# Shaping a nanobody against the RusA endonuclease

The starting design is a nanobody that lies across strands, loops and a helix of its target, the crossover junction endodeoxyribonuclease RusA from Gammaproteobacteria. The structures and binding changes described here come from a computational model, and none has been observed in an experiment.

Target sequence: MYRLVLPFPPSNNTYYRHVDNKVVLSKKGRLYKADVAKVLESYGYARLMIDKPVICRLELYRPDKKKKWDSDNYFKGVYDSLSHAGFWVDDHLVVESQARKMEPDGLGRVVVNVDYDMGNTF

Starting nanobody: QVQLVESGGGLVQAGGSLRLSCAASGSTSNIEIMGWYRQAPGKQRELVAVIILRVIGLYADSVEGRSTISSDNAKNTVYLQLSSLKPEDTAVYYCNAKVPKSPRSSEEYNYWGQGTQVTVSS

Residues are numbered sequentially along each chain, without an antibody numbering scheme. In the nanobody's first binding loop, CDR1, Glu32 forms a salt bridge with target Arg3, and Ile33 rests on target Val5 and Leu107. CDR2 lays hydrophobic side chains against target Val5, Pro7, Leu107 and the helical stretch from Asp35 to Tyr43. CDR3 is more polar: Arg104 pairs with target Asp115, Glu108 pairs with target Arg109, and Ser105 hydrogen-bonds to target Arg3 through the backbone.

Each mutant is built on, and compared with, the best design so far, called the current lead.

## 1. Binder positions 53 and 105

Q: What happens with glycine in place of Leu53 in CDR2 and glutamate in place of Ser105 in CDR3?

A: The mutant outperforms the starting design in silico by a wide margin. Leu53 leaned on target Tyr43, whereas Gly53 makes a backbone hydrogen bond to target Ser42. Position 105 keeps its backbone bond to target Arg3. Binder Ile33, Ile52 and Pro103 also gain contact with target Arg109, Leu6 and Met1, respectively. Removing the leucine side chain may let CDR2 settle closer to the helix, although neither substitution is tested alone. Both are carried into the current lead.

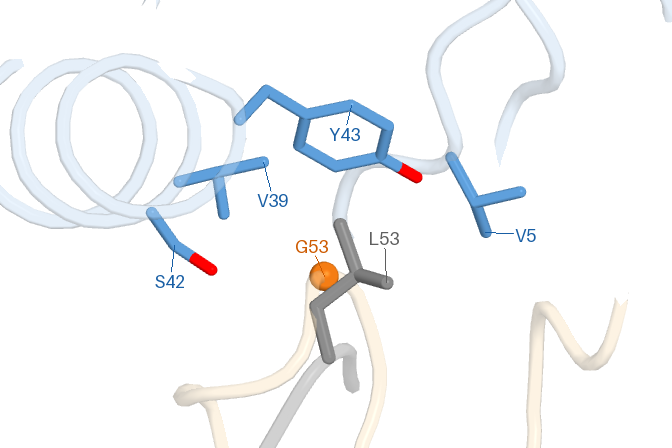
Glycine in place of Leu53 near target Val39, Ser42 and Tyr43, with the old side chain gray, the new residue orange and the target's residues blue. Here and below, any dashes link polar atoms that lie close in one sampled model; only those that persist from model to model count as bonds in the text.

## 2. Binder positions 33 and 106

Q: How does the design respond to alanine in place of Ile33 in CDR1 and glycine in place of Ser106 in CDR3?

A: The pair is predicted to be harmless, with no real gain either. Ile33 touched target Val5, Leu107 and Arg109, while the shorter alanine only grazes Leu107. Ser106 was loosely engaged, and Gly106 makes a backbone hydrogen bond to target Tyr61. Binder Lys98 also picks up target Asp105 and Leu107, so gains and losses may cancel. The current lead stays.

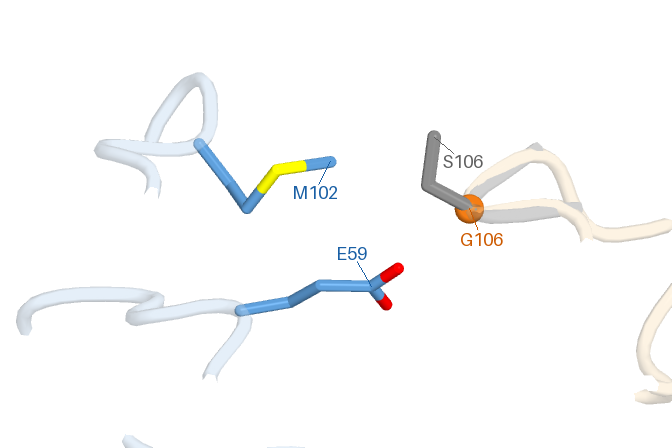
Glycine in place of Ser106, with target Glu59 and Met102.

## 3. Binder positions 52 and 105

Q: What comes of tyrosine in place of Ile52 in CDR2, with serine back in place of Glu105?

A: This mutant is expected to enhance affinity. Tyr52 gives up isoleucine's contact with target Val5, keeps Leu6 and Pro7, and adds a hydrogen bond to the backbone of target Gly108. A ring tipped with a hydroxyl plausibly suits a nonpolar patch with exposed backbone at its edge. Binder Lys98 now engages target Asp105, Leu107 and Arg109, while Ile33 leaves Arg109. Position 105 holds the same backbone bond as before, suggesting that glutamate was not needed. Both substitutions enter the current lead.

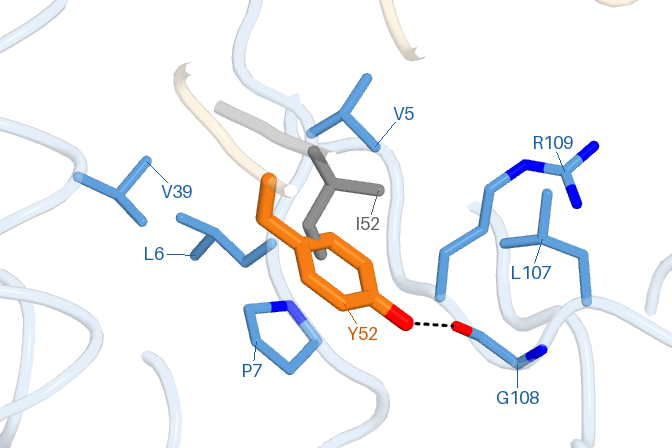
Tyrosine in place of Ile52, among target Val5, Leu6, Pro7, Leu107 and Gly108.

## 4. Binder positions 52 and 100

Q: What if isoleucine goes in place of Tyr52, and lysine in place of Pro100 in CDR3?

A: The combination is computed to be unfavorable. Ile52 regains target Val5 but cannot bond to Gly108. Lys100 touches target Arg3, as proline did, and forms a salt bridge with target Glu59, but it also brings a positive charge close to that arginine. Binder Ser105 and Ser106 lose their hydrogen bonds to Arg3 and Glu59. Either substitution could be responsible, and neither is kept.

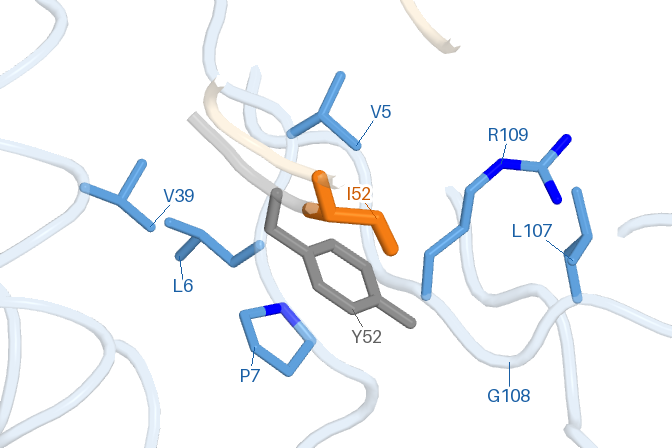
Isoleucine in place of Tyr52, among target Val5, Leu6, Pro7 and Gly108.

## 5. Binder positions 52 and 98

Q: How does the design fare with arginine in place of both Tyr52 and the CDR3 residue Lys98?

A: It underperforms the current lead badly in silico. Arg52 retains target Pro7 and the bond to Gly108 but loses Leu6. Arg98 keeps the salt bridge to target Asp105 and the contact with Leu107, yet no longer nestles against target Arg109, whose like charge remains close. The bond from binder Ser106 to target Glu59 also disappears. Similar polar bonds evidently do not ensure a similar result, perhaps because the fit around them matters. The mutant is dropped.

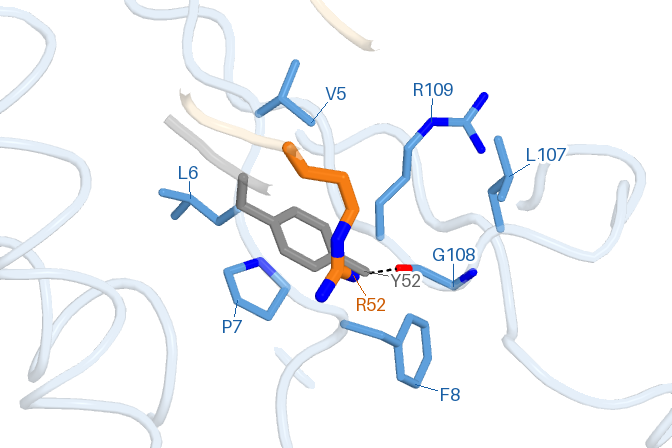
Arginine in place of Tyr52, beside target Leu6, Pro7 and Gly108.

## 6. Binder positions 98 and 105

Q: What follows from asparagine in place of Lys98 and glutamine in place of Ser105?

A: These substitutions are expected to reduce affinity sharply. Lysine reaches across target Leu107 and Arg109 and pairs its charge with Asp105. Short, neutral Asn98 merely brushes Arg109. Gln105 loses the backbone bond to target Arg3, and binder Ser106 again lets go of Glu59. CDR3 appears to lose its hold in separate places, so the blame cannot be divided. The current lead is unchanged.

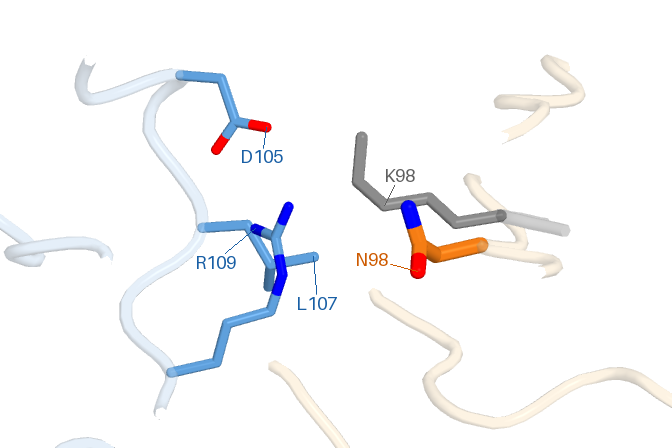
Asparagine in place of Lys98, with target Asp105, Leu107 and Arg109.

## 7. Binder positions 99 and 103

Q: What is the effect of threonine in place of Val99 and leucine in place of Pro103, both in CDR3?

A: The mutant is predicted to be helpful. Pro103 only skimmed target Arg3 and Asn113, whereas Leu103 rests against target Met1, a natural hydrophobic partner. Neither valine nor threonine at 99 has a lasting contact with the target. The leucine offers the more visible explanation, but the threonine could act through loop shape. Both become part of the current lead.

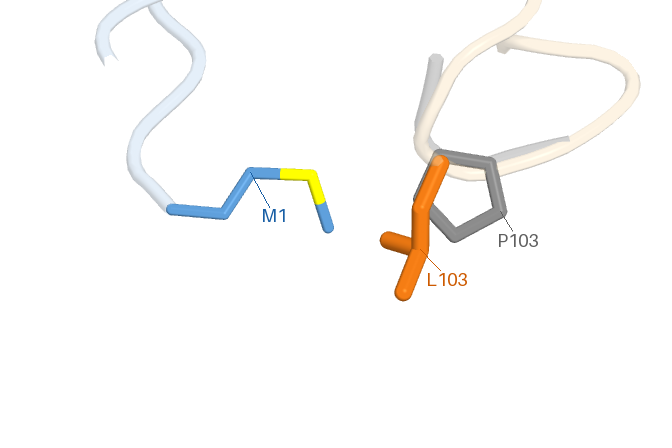
Leucine in place of Pro103, next to target Met1.

## 8. Binder positions 50 and 104

Q: What about threonine in place of Val50 in CDR2 and phenylalanine in place of Arg104 in CDR3?

A: The result is computed to be strongly unfavorable. Thr50 still meets target Leu107, though with a more polar surface. Arg104 lay against target Met1 and formed a salt bridge with Asp115, despite the like charge of nearby target Arg57. Phe104 trades all this for contact with Asn113. The lost salt bridge is a likely cost, and the threonine may add to it. Neither is retained.

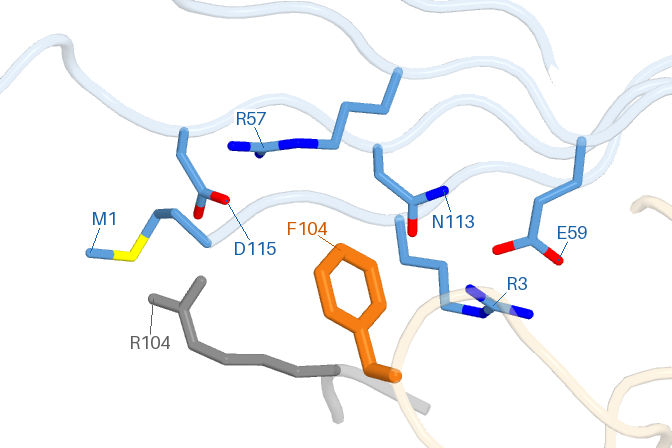
Phenylalanine in place of Arg104, with target Met1, Arg57, Asn113 and Asp115.

## 9. Binder positions 103 and 106

Q: Where do isoleucine in place of Leu103 and histidine in place of Ser106 leave the design?

A: They are computed to be about neutral. Ile103 covers target Met1 much as leucine does. Ser106 sat only lightly against the target, while His106 hydrogen-bonds to target Glu59 and touches target Arg100. The contacts do not explain why this brings no gain. The current lead carries on.

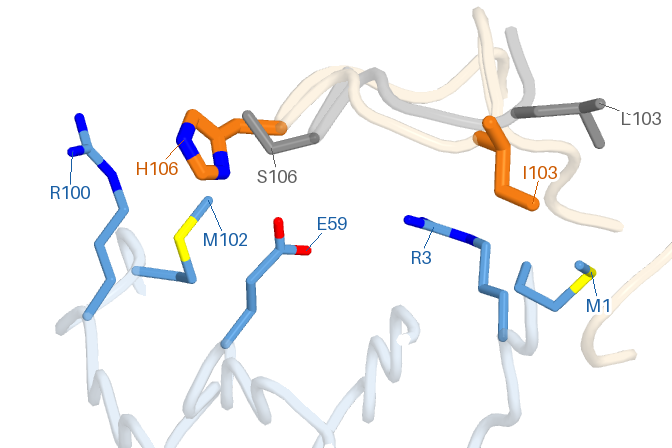
Histidine in place of Ser106 and isoleucine in place of Leu103, with target Met1, Glu59 and Arg100.

## 10. Binder positions 56 and 106

Q: What results from histidine in place of Ile56 in CDR2 and glycine in place of Ser106?

A: This pairing is predicted to be very harmful. Ile56 fitted against Asp35, Lys38 and Val39 on the target helix. His56 keeps Asp35 and reaches target Pro7, but leaves Lys38 and Val39. Gly106 gains backbone bonds to target Glu59 and Tyr61, while binder Lys98 slips off target Arg109. Since Gly106 appeared in the neutral mutant 2, suspicion falls on the flat, polar histidine. The mutant is set aside.

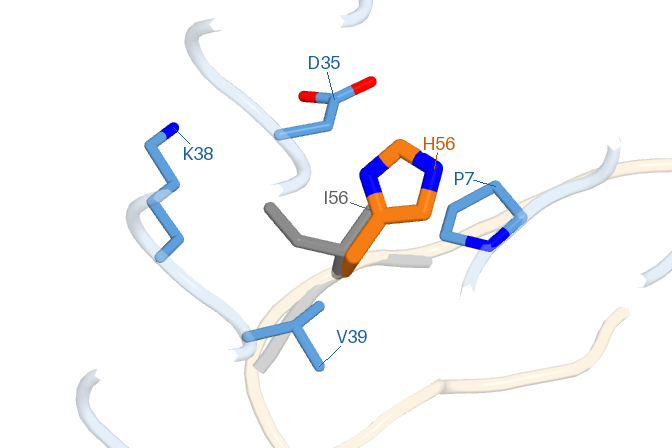
Histidine in place of Ile56, with target Pro7, Asp35, Lys38 and Val39.

## 11. Binder positions 53 and 105

Q: What happens with phenylalanine in place of Gly53 and aspartate in place of Ser105?

A: In silico, the mutant underperforms by a long way. The model cannot place it reliably on the target, so there are no new contacts to interpret. In the current lead, these positions make backbone bonds to target Ser42 and Arg3. A ring at 53 might crowd the helix, although the aspartate may also contribute. Both substitutions are discarded.

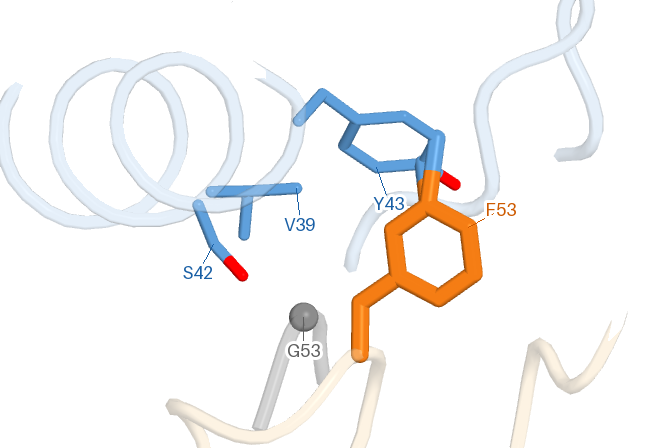
Phenylalanine in place of Gly53, with target Val39, Ser42 and Tyr43.

## 12. Binder positions 103 and 104

Q: How do tyrosine in place of Leu103 and proline in place of Arg104 work out?

A: A large reduction in affinity is expected. Tyr103 reaches well beyond target Met1, touching Tyr2, Arg3 and Asn113 and hydrogen-bonding to Asp115 and the backbone of Tyr2 and Val114. Pro104, however, loses Met1 and the Asp115 salt bridge, and only grazes target Arg57. As in mutant 8, removing Arg104 accompanies a steep decline, which suggests that added contacts next door cannot replace it. The current lead stands.

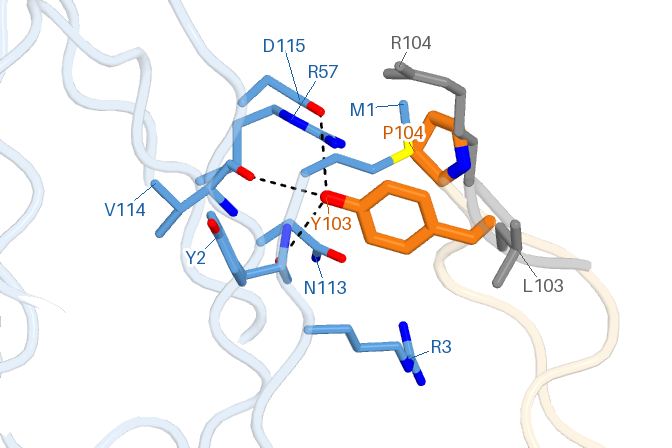
Tyrosine in place of Leu103 and proline in place of Arg104, with target Met1, Tyr2, Arg57, Val114 and Asp115.

## 13. Binder positions 33 and 100

Q: What does leucine do in place of both Ile33 and Pro100?

A: The double substitution is predicted to be harmful. Leu33 keeps target Leu107 and adds Val5, and Leu100 presses on target Arg3, which proline only skimmed. These contacts do not account for the decline. One possibility is that proline's rigidity helps to hold CDR3 in shape. Neither leucine goes forward.

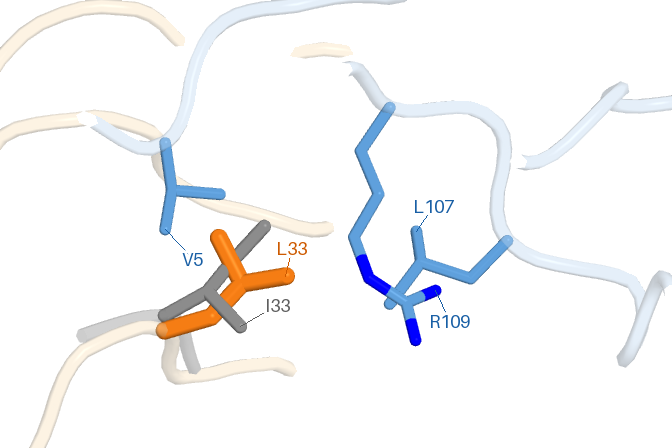
Leucine in place of Ile33, with target Val5, Leu107 and Arg109.

## 14. Binder positions 53 and 100

Q: What comes of tryptophan in place of Gly53 and glycine in place of Pro100?

A: The outcome is computed to be highly unfavorable, and the model finds no trustworthy arrangement of the complex. As with mutant 11, a large ring replaces the glycine that bonded to target Ser42, pointing to a shortage of room there. Glycine at 100 could also loosen CDR3. The current lead is kept.

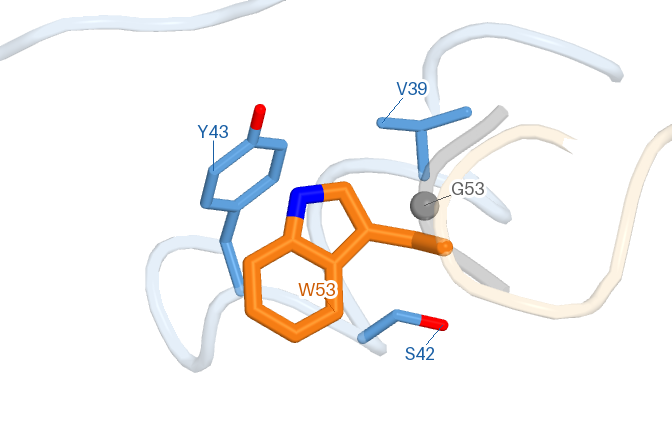
Tryptophan in place of Gly53, with target Val39, Ser42 and Tyr43.

## 15. Binder positions 52 and 56

Q: How does the design respond to isoleucine in place of Tyr52 and valine in place of Ile56?

A: It underperforms markedly in silico. Ile52 touches target Val5 and Leu6 but loses Pro7 and the bond to Gly108. Val56 meets the same helix residues as isoleucine, with a smaller side chain. The decline fits the earlier evidence for Tyr52, though a looser fit at 56 may deepen it. Neither substitution is adopted.

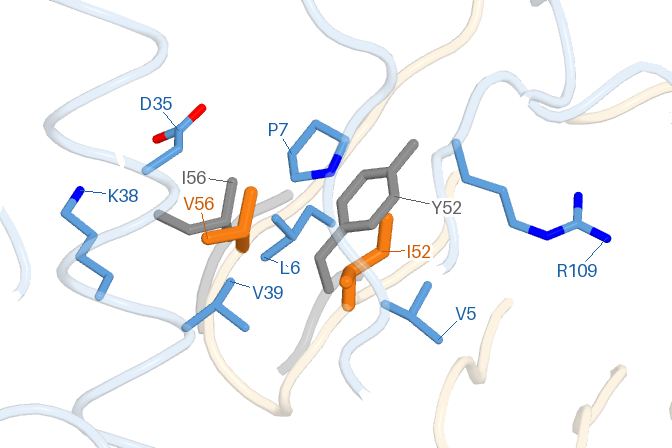
Isoleucine in place of Tyr52 and valine in place of Ile56, with target Val5, Leu6, Pro7, Asp35, Lys38 and Val39.

## The resulting design

The best design overall is mutant 7. It carries tyrosine in place of Ile52, glycine in place of Leu53, threonine in place of Val99 and leucine in place of Pro103. It far outperforms the starting design in silico, and its interface is modelled with confidence.

Final nanobody: QVQLVESGGGLVQAGGSLRLSCAASGSTSNIEIMGWYRQAPGKQRELVAVIYGRVIGLYADSVEGRSTISSDNAKNTVYLQLSSLKPEDTAVYYCNAKTPKSLRSSEEYNYWGQGTQVTVSS

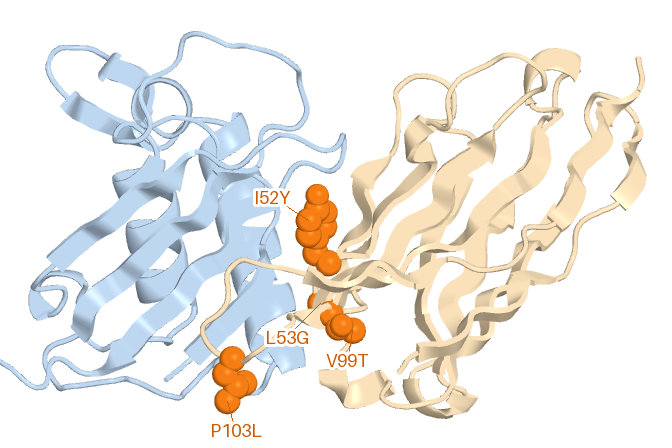
The final complex, with the target pale blue, the binder pale orange and the side chains that differ from the start as orange spheres.

## What this target wants from a binder

Because the substitutions come in pairs, the preferences at single positions are inferences. In CDR2, the predictions favor tyrosine at 52, lying against target Leu6 and Pro7 while bonding to Gly108, and glycine at 53, where the backbone meets target Ser42. Hydrophobic Val55 and Ile56 cover the target helix, while Val50 and CDR1's Ile33 meet target Leu107.

In CDR3, the predictions favor lysine at 98 for target Asp105, arginine at 104 for target Asp115, and leucine or isoleucine at 103 for target Met1. Ser105 bonds to target Arg3 through the backbone, and position 106 seems tolerant. The salt bridges from binder Glu32 to target Arg3 and from binder Glu108 to target Arg109 persist, though neither is tested.

The predictions argue against bulky rings at 53, histidine at 56, and giving up Tyr52, Lys98, Pro100 or Arg104, even when the replacement or its neighbor gains new contacts.